Researcher: The target is a plant protein annotated as Leucine-rich repeat-containing N-terminal plant-type domain-containing protein, possibly just one domain of it.

Target sequence: MFQFDISKVKVSKTVNLLDLNHNGITGSIPVQWTQLSLQSFNASYNRLCGPIPKGGDLQRFDAYAYLHNKCLCGAPLQRCK

Starting nanobody, numbered sequentially along the chain: QVQLVESGGGLVQAGGSLRLSCAASERLSNSYSVGWFRQAPGKEREFVAAIQLIFDVTDYADSVKGRFTISRDNNKNTISLQMNSLKPEDTAVYYCAAARRFTLDYTPERFDHWGQGTQVTVSS

Computed backbone of the complex, before any changes:
């Protein structure tokens, strides 16, 4: 269907919900998303890689929000090597 | 309850242009995905174009890529489809549809709200 690399995607700072699960999304979570005030986040069941950015709300979500990706690392998942 | 109303359909000669509009009864949150689908007589409803409101990212079916442009008018709660270089095979009823979440799966069952459709007829 469609390939979508999230690495450089920008979102409005007013966004507080990102439900991206089950979309085959590629790339890494943008560090700029640490500037968001997220109430809800789910990136499970995609093809994401790279470190979950430190800061903001991203590392405080449950591991279930990140499961079933290609190679994500960093809290709440295993440490990046 | 979100209601969608399409407008702008009609009869046009091959090579011509039309602009479809989809008006939403209320402002759609950025979590919505909005798409245009079409259905020709005797055929399945097929994907034409989509816009992801959260990212302002667009996708197109191969058959319309380069000829059609989907866009959002934030001030008027409308999603438009500019159709250029129209061909007889573009003849169909065009439907606006919205999904309440981000989705890259452009099958009709992923979309929660549908308009009534607008007829586009392209004569040779």
């Amino acid at each position: 269907m469609f390939q979508f690399d999230i690495s450089k995607v920008k979102v409005s700072k007013t966004v507080n919900l990102l439900d991206l699960n089950h979309n085959g999304i590629t790339g890494s979570i943008p560090v700029q998303w640490t500037q968001l005030s997220l109430q809800s986040f789910n990136a499970s069941y995609n093809r994401l890689c790279g470190p979950i950015p430190k800061g903001g709300d991203l590392q405080r979500f449950d591991a279930y929000a990140y499961l079933h990706n290609k190679c994500l690392c960093g809290a709440p998942l295993q440490r990046c090597k | 309850q979100v209601q969608l109303v399409e407008s702008g359909g009609g009869l046009v000669q091959a090579g011509g242009s039309l602009r479809l509009s989809c008006a939403a009864s209320e402002r759609l949150s950025n979590s919505y995905s909005v798409g245009w689908f079409r259905q020709a007589p005797g055929k399945e409803r097929e994907f034409v174009a989509a816009i992801q409101l959260i990212f302002d990212v667009t996708d197109y079916a191969d058959s319309v890529k380069g000829r059609f442009t989907i866009s959002r008018d934030n001030n008027k709660n409308t999603i438009s489809l500019q159709m250029n270089s129209l061909k007889p095979e573009d003849t169909a009823v065009y439907y606006c549809a919205a999904a309440r979440r981000f989705t890259l799966d452009y099958t009709p069952e992923r979309f929660d709200h549908w308009g009534q459709g607008t007829q586009v007829t392209v004569s040779s």

Modeller: Every structure and outcome here comes from prediction, and no binding has been measured.

Researcher: What happens with Asn30 to Tyr, in the binder's CDR1?

Modeller: The modelled interface improves. Asn30 only grazes the target's Val15, whereas tyrosine packs against it and hydrogen bonds to the side chain of Asn16 and the backbone of Asn16 and Leu17. The binder's Arg101 loses a hydrogen bond to the target's Asn21, but the added reach and polar tip of tyrosine appear to outweigh that. Tyr30 is carried forward.

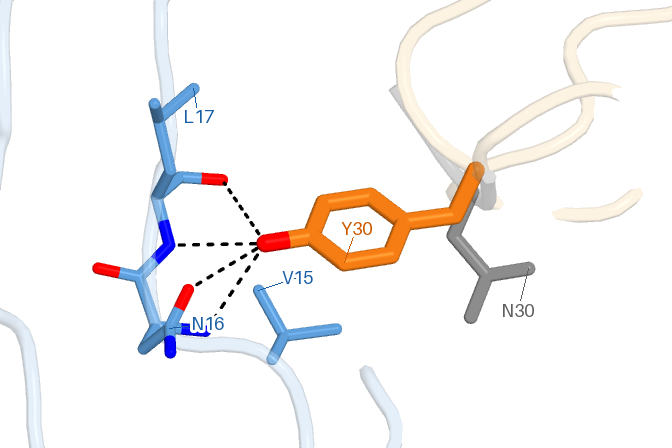
Asn30 to Tyr beside the target's Val15, Asn16 and Leu17, with the old side chain gray, the new one orange and target residues blue. The close-ups each come from a single predicted structure, whose polar contacts are dashed; a bond that most other predictions lack is treated as absent in the text.

Researcher: What about Ser31 to Leu in CDR1, Ile54 to Val in CDR2 and Thr103 to Asp in CDR3?

Modeller: Together they are predicted to be advantageous. Ser31 has no stable partner, while leucine settles against the target's Leu17, a natural hydrophobic pairing. Position 54 shifts from the target's Leu18 to Val15, and position 103 still only brushes Asn23. The binder's Arg101 loses its hydrogen bond to the target's Asn21 backbone. No replacement can be credited alone, and all three join the best design so far.

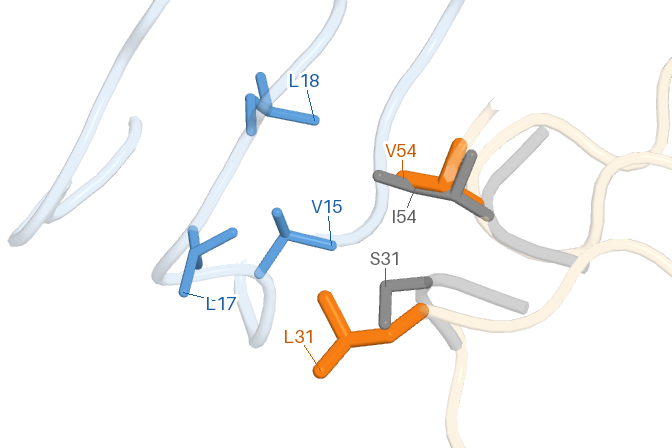
Ile54 to Val and Ser31 to Leu, with the target's Val15, Leu17 and Leu18.

Researcher: How does the binder fare with Tyr30 to Met and Phe102 to Tyr?

Modeller: The modelled interface deteriorates sharply, and no reliable pose emerges. Methionine cannot reproduce the hydrogen bonds of Tyr30. In CDR3, Phe102 lies against the target's Phe4, Leu20, Asn23 and Ile25, a largely nonpolar site where an added hydroxyl may fit poorly. Either could be responsible, and neither is kept.

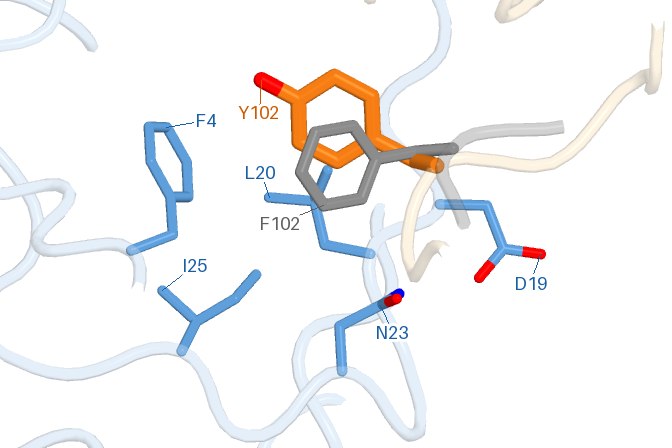
Phe102 to Tyr, laid onto the earlier design's pose, with the target's Phe4, Asp19, Leu20, Asn23 and Ile25.

Researcher: And Leu31 to His, with Asp103 to Leu and Leu104 to Met in CDR3?

Modeller: That variant is predicted to be very damaging. Histidine still rests on the target's Leu17, and position 103 remains marginal. Met104 retains the contact with the target's Phe4 and the backbone hydrogen bond to Asn23, but no longer packs against Asn23. Elsewhere, the binder's Phe55 loses the target's Ile6, while Arg101 regains its bond to the Asn21 backbone. These modest shifts do not explain so large a drop. The variant is set aside.

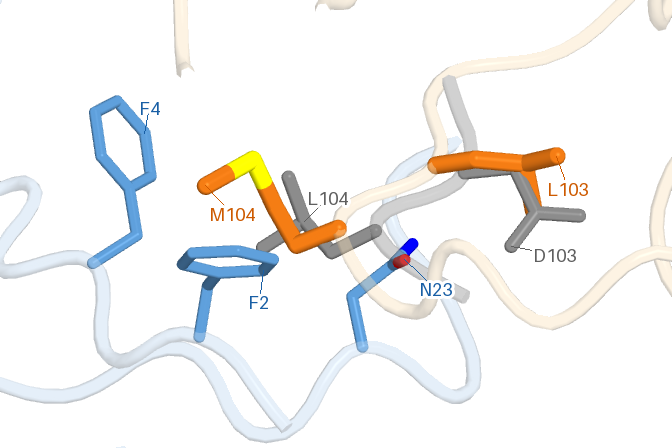
Leu104 to Met and Asp103 to Leu, with the target's Phe2, Phe4 and Asn23.

Researcher: Suppose the replacements are Tyr30 to Arg, Val57 to Ile in CDR2 and Arg110 to Ser in CDR3.

Modeller: The modelled interface deteriorates severely, leaving no trustworthy pose. Arginine can donate hydrogen bonds, but it puts a flexible, charged chain where a ring meets the target's Val15. Isoleucine adds bulk where Val57 touches the target's Phe4, and Arg110 has no consistent contact to lose. Their effects cannot be separated, and the best design so far stands.

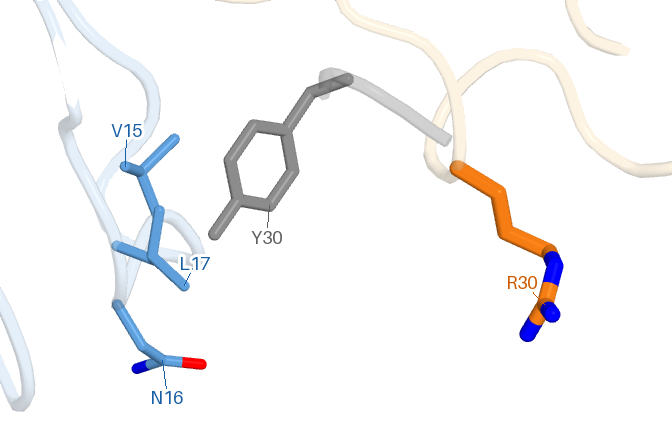
Tyr30 to Arg, laid onto the earlier design's pose, with the target's Val15, Asn16 and Leu17.

Researcher: What if Val57 to Ile comes with Phe102 to Asn?

Modeller: This pair is predicted to be highly damaging, again without a dependable pose. Small, polar asparagine would cover little of the target's Phe4, Leu20 and Ile25, which suggests a cause. Ile57 may contribute too, so both are left behind.

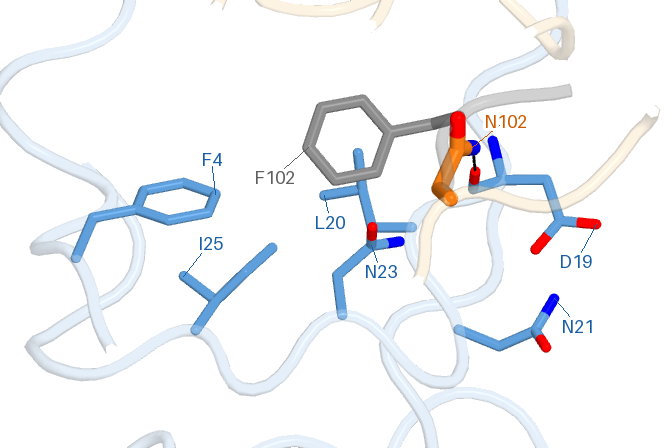
Phe102 to Asn, with target residues including Phe4, Leu20, Asn23 and Ile25.

Researcher: What comes of Asp59 to Phe in CDR2 and Glu109 to Ser in CDR3?

Modeller: With these, the modelled interface improves. Asp59 holds a charged group against the target's Phe2, whereas phenylalanine packs on both Phe2 and Phe4. Position 109 has no lasting contact before or after. The aromatic packing is the likelier explanation, although this variant does not isolate it. Both replacements enter the best design so far.

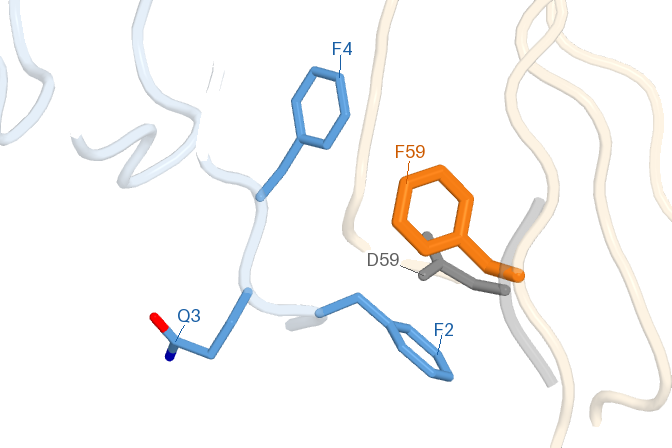
Asp59 to Phe, with the target's Phe2, Gln3 and Phe4.

Researcher: How about Tyr30 to Phe on its own?

Modeller: It is predicted to be damaging. Only a hydroxyl is removed, yet the residue loses both its hydrogen bonds to the target's Asn16 and Leu17 and its packing on Val15. The hydroxyl seems to be what holds the ring against the target, so tyrosine stays.

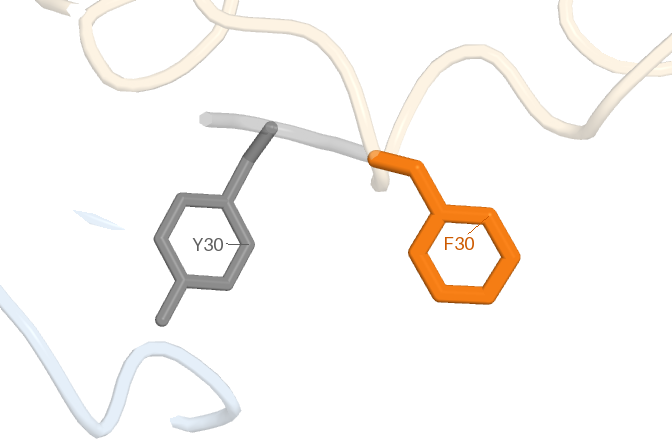
Tyr30 to Phe, with the old binder laid onto the new pose and no target residue near enough to draw.

Researcher: And Tyr30 to Phe together with Asp103 to Lys?

Modeller: Here the modelled interface deteriorates greatly. Phe30 again finds no stable contact, and lysine only skims the target's Asn21, His22 and Asn23, as aspartate skims Asn23. Since Phe30 alone costs less, the charge reversal at 103 appears to add harm, though its contacts do not show why. Neither is adopted.

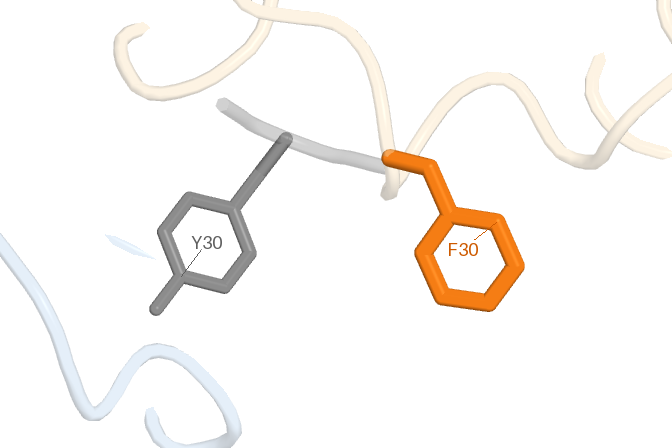
Tyr30 to Phe in the variant with Lys103, with the old binder laid onto the new pose and no target residue near enough to draw.

Researcher: What does Tyr30 to Thr do?

Modeller: The prediction is that it is damaging. Threonine has a hydroxyl, but is probably too short to reach the target's Val15, Asn16 and Leu17, and it holds no steady contact. The binder's Tyr32 gains a hydrogen bond to the target's Leu17 backbone, while Leu104 loses its backbone pairing with Phe2. Tyr30 is retained.

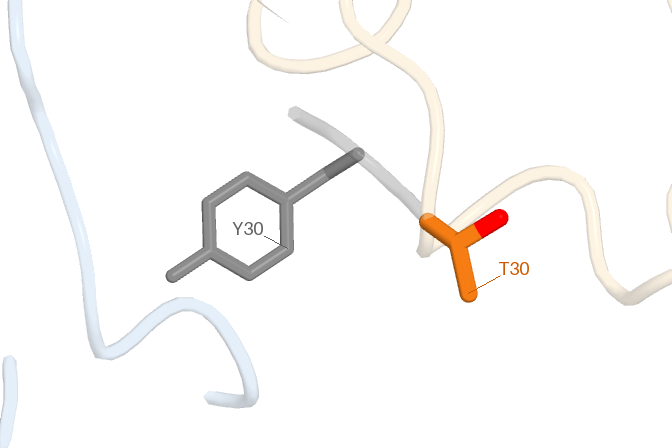
Tyr30 to Thr, with the old binder laid onto the new pose and no target residue close enough to show.

Researcher: Take Val54 to Ala with Phe102 to Trp.

Modeller: They are predicted to be severely damaging, and the complex has no convincing pose. Alanine offers less surface to the target's Val15 than valine does. Tryptophan may be too bulky for the site among Phe4, Leu20, Asn23 and Ile25, despite being aromatic. Both explanations are tentative, and the pair is dropped.

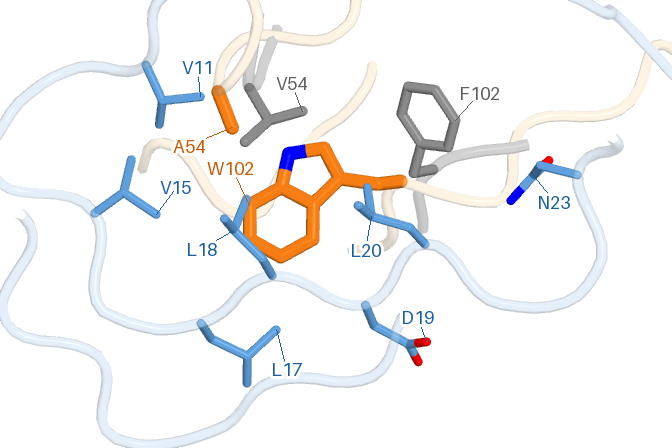
Phe102 to Trp and Val54 to Ala, with target residues including Val15, Leu18, Leu20 and Asn23.

Researcher: What of Asp103 to Glu, Asp105 to Lys and Tyr106 to Val, all in CDR3?

Modeller: The modelled interface deteriorates by a wide margin. Position 103 stays at the fringe of the target's Asn23, Lys105 packs on Met1 where aspartate hardly touches it, and Val106 still meets Phe2. Valine presumably covers that ring less well than tyrosine, and the charge reversal may disturb the loop, but the contacts alone do not account for the result. None is carried forward.

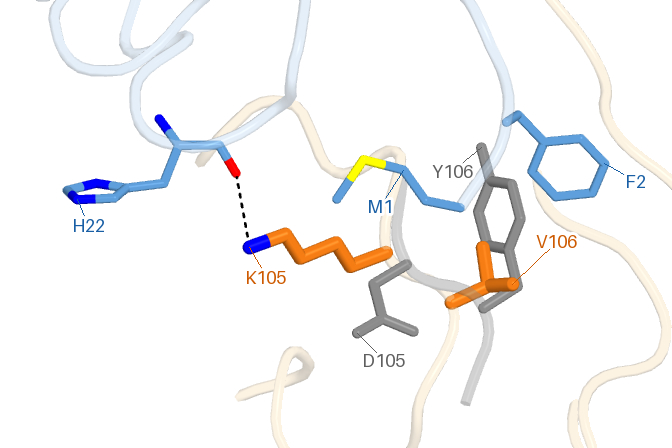
Asp105 to Lys and Tyr106 to Val, with the target's Met1, Phe2 and His22.

Researcher: How do Tyr30 to Leu and Phe59 to His turn out?

Modeller: Strongly damaging, by prediction, with no credible pose. Leucine has no polar group for the target's Asn16 and Leu17, and histidine offers a smaller, more polar ring to Phe2 and Phe4. Both contact regions may weaken at once. The best design so far is unchanged.

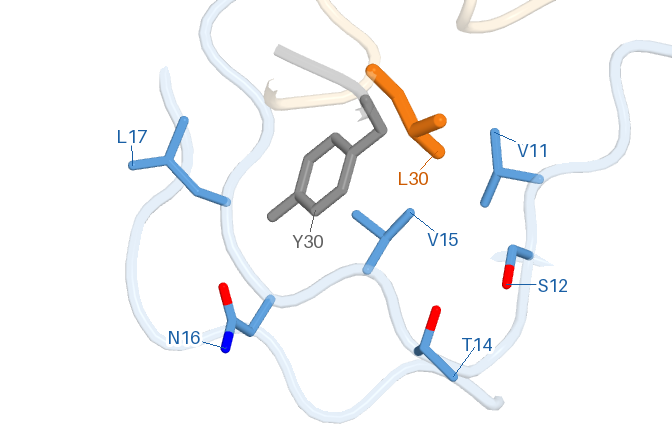
Tyr30 to Leu, with target residues including Val15, Asn16 and Leu17.

Researcher: And Tyr30 to Ser alone?

Modeller: The modelled interface deteriorates. Serine keeps none of tyrosine's contacts with the target's Val15, Asn16 and Leu17. Taken with phenylalanine and threonine, this suggests that the position needs a hydroxyl held at the end of a long, rigid side chain. Tyrosine remains.

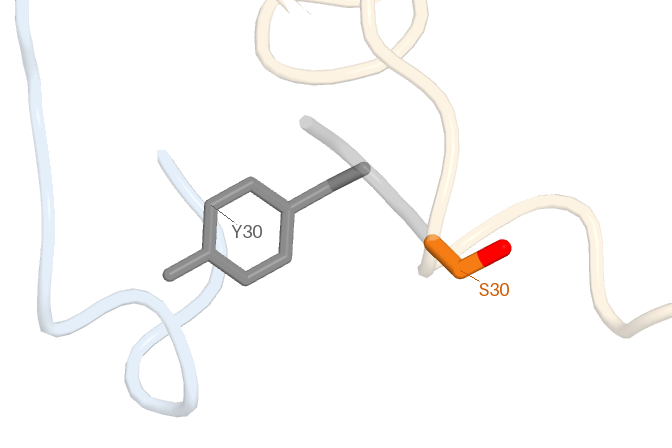
Tyr30 to Ser, with the old binder laid onto the new pose and no target residue within drawing range.

Researcher: What about Ser33 to Ala in CDR1, with Phe59 to Asp and Asp103 to Thr?

Modeller: The combination is predicted to be very damaging. Position 33 has no regular partner either way, and 103 still just brushes the target's Asn23. Asp59 scarcely reaches Phe2 and loses Phe4. The binder's Tyr30, though unchanged, also loses its packing on the target's Val15 and its hydrogen bonds to Asn16. Removing the ring at 59 may loosen the wider interface, but the other replacements could share the blame. The variant is not kept.

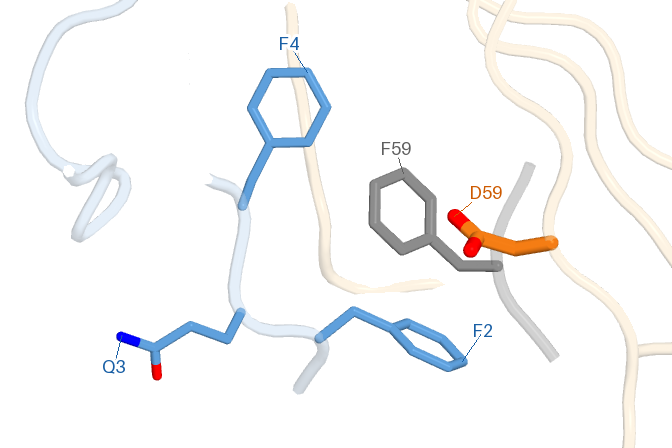
Phe59 to Asp, with the target's Phe2, Gln3 and Phe4.

Researcher: What happens with Phe55 to Leu in CDR2, Phe59 to Val and Phe102 to Thr?

Modeller: The modelled interface deteriorates drastically, and the binder cannot be placed with confidence. Phe55 spans the target's Phe4, Val9, Val11, Leu18, Leu20 and Trp33, a broad hydrophobic patch that leucine probably cannot fill. Phe59 and Phe102 also touch the target's Phe4, so this variant shrinks the side chains all around it. Individual costs are unknown, and the phenylalanines stay.

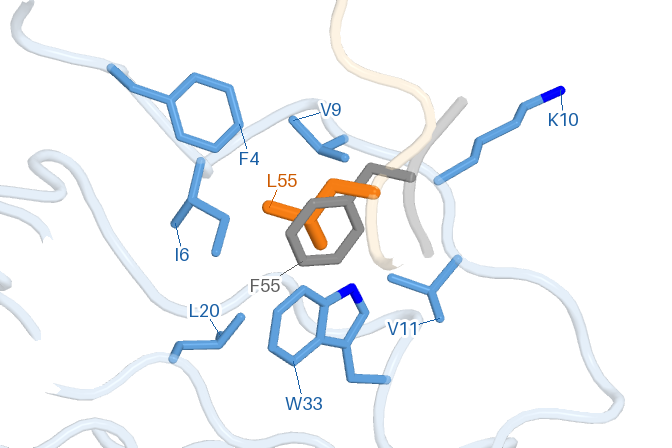
Phe55 to Leu, with target residues including Phe4, Val9, Val11, Leu20 and Trp33.

Researcher: Which design is best overall?

Modeller: The one carrying Asn30 to Tyr, Ser31 to Leu, Ile54 to Val, Asp59 to Phe, Thr103 to Asp and Glu109 to Ser. Its modelled interface is confident and greatly improved over the start.

Final sequence: QVQLVESGGGLVQAGGSLRLSCAASERLSYLYSVGWFRQAPGKEREFVAAIQLVFDVTFYADSVKGRFTISRDNNKNTISLQMNSLKPEDTAVYYCAAARRFDLDYTPSRFDHWGQGTQVTVSS

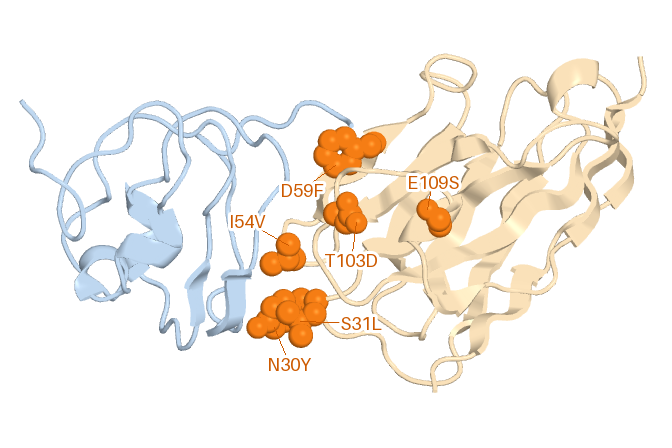
The final complex, with the target pale blue, the binder pale orange and side chains that differ from the start as orange spheres.

Researcher: So what does this target want from a binder?

Modeller: The predictions favor hydrophobic, largely aromatic coverage of the target's Phe2, Phe4 and neighboring nonpolar surface. The binder's Phe55 and Phe102 fill the broad patches, and Phe59 bridges Phe2 and Phe4. Framework Phe47 and CDR3 Tyr106 meet Phe2, while Val57 and Leu104 meet Phe4. The backbone of binder residues 102 and 104 hydrogen bonds to the target's Asn23, and that of 104 also pairs with Phe2.

Near the target's Val15, they favor valine at binder position 54 and, most clearly, tyrosine at 30, which combines packing with hydrogen bonds to Asn16 and Leu17. They disfavor shortening that tyrosine or removing its hydroxyl, and putting lysine at 103. Smaller or polar residues at 59, and every alternative tried at 102, also look best avoided, though that evidence comes only from combined replacements.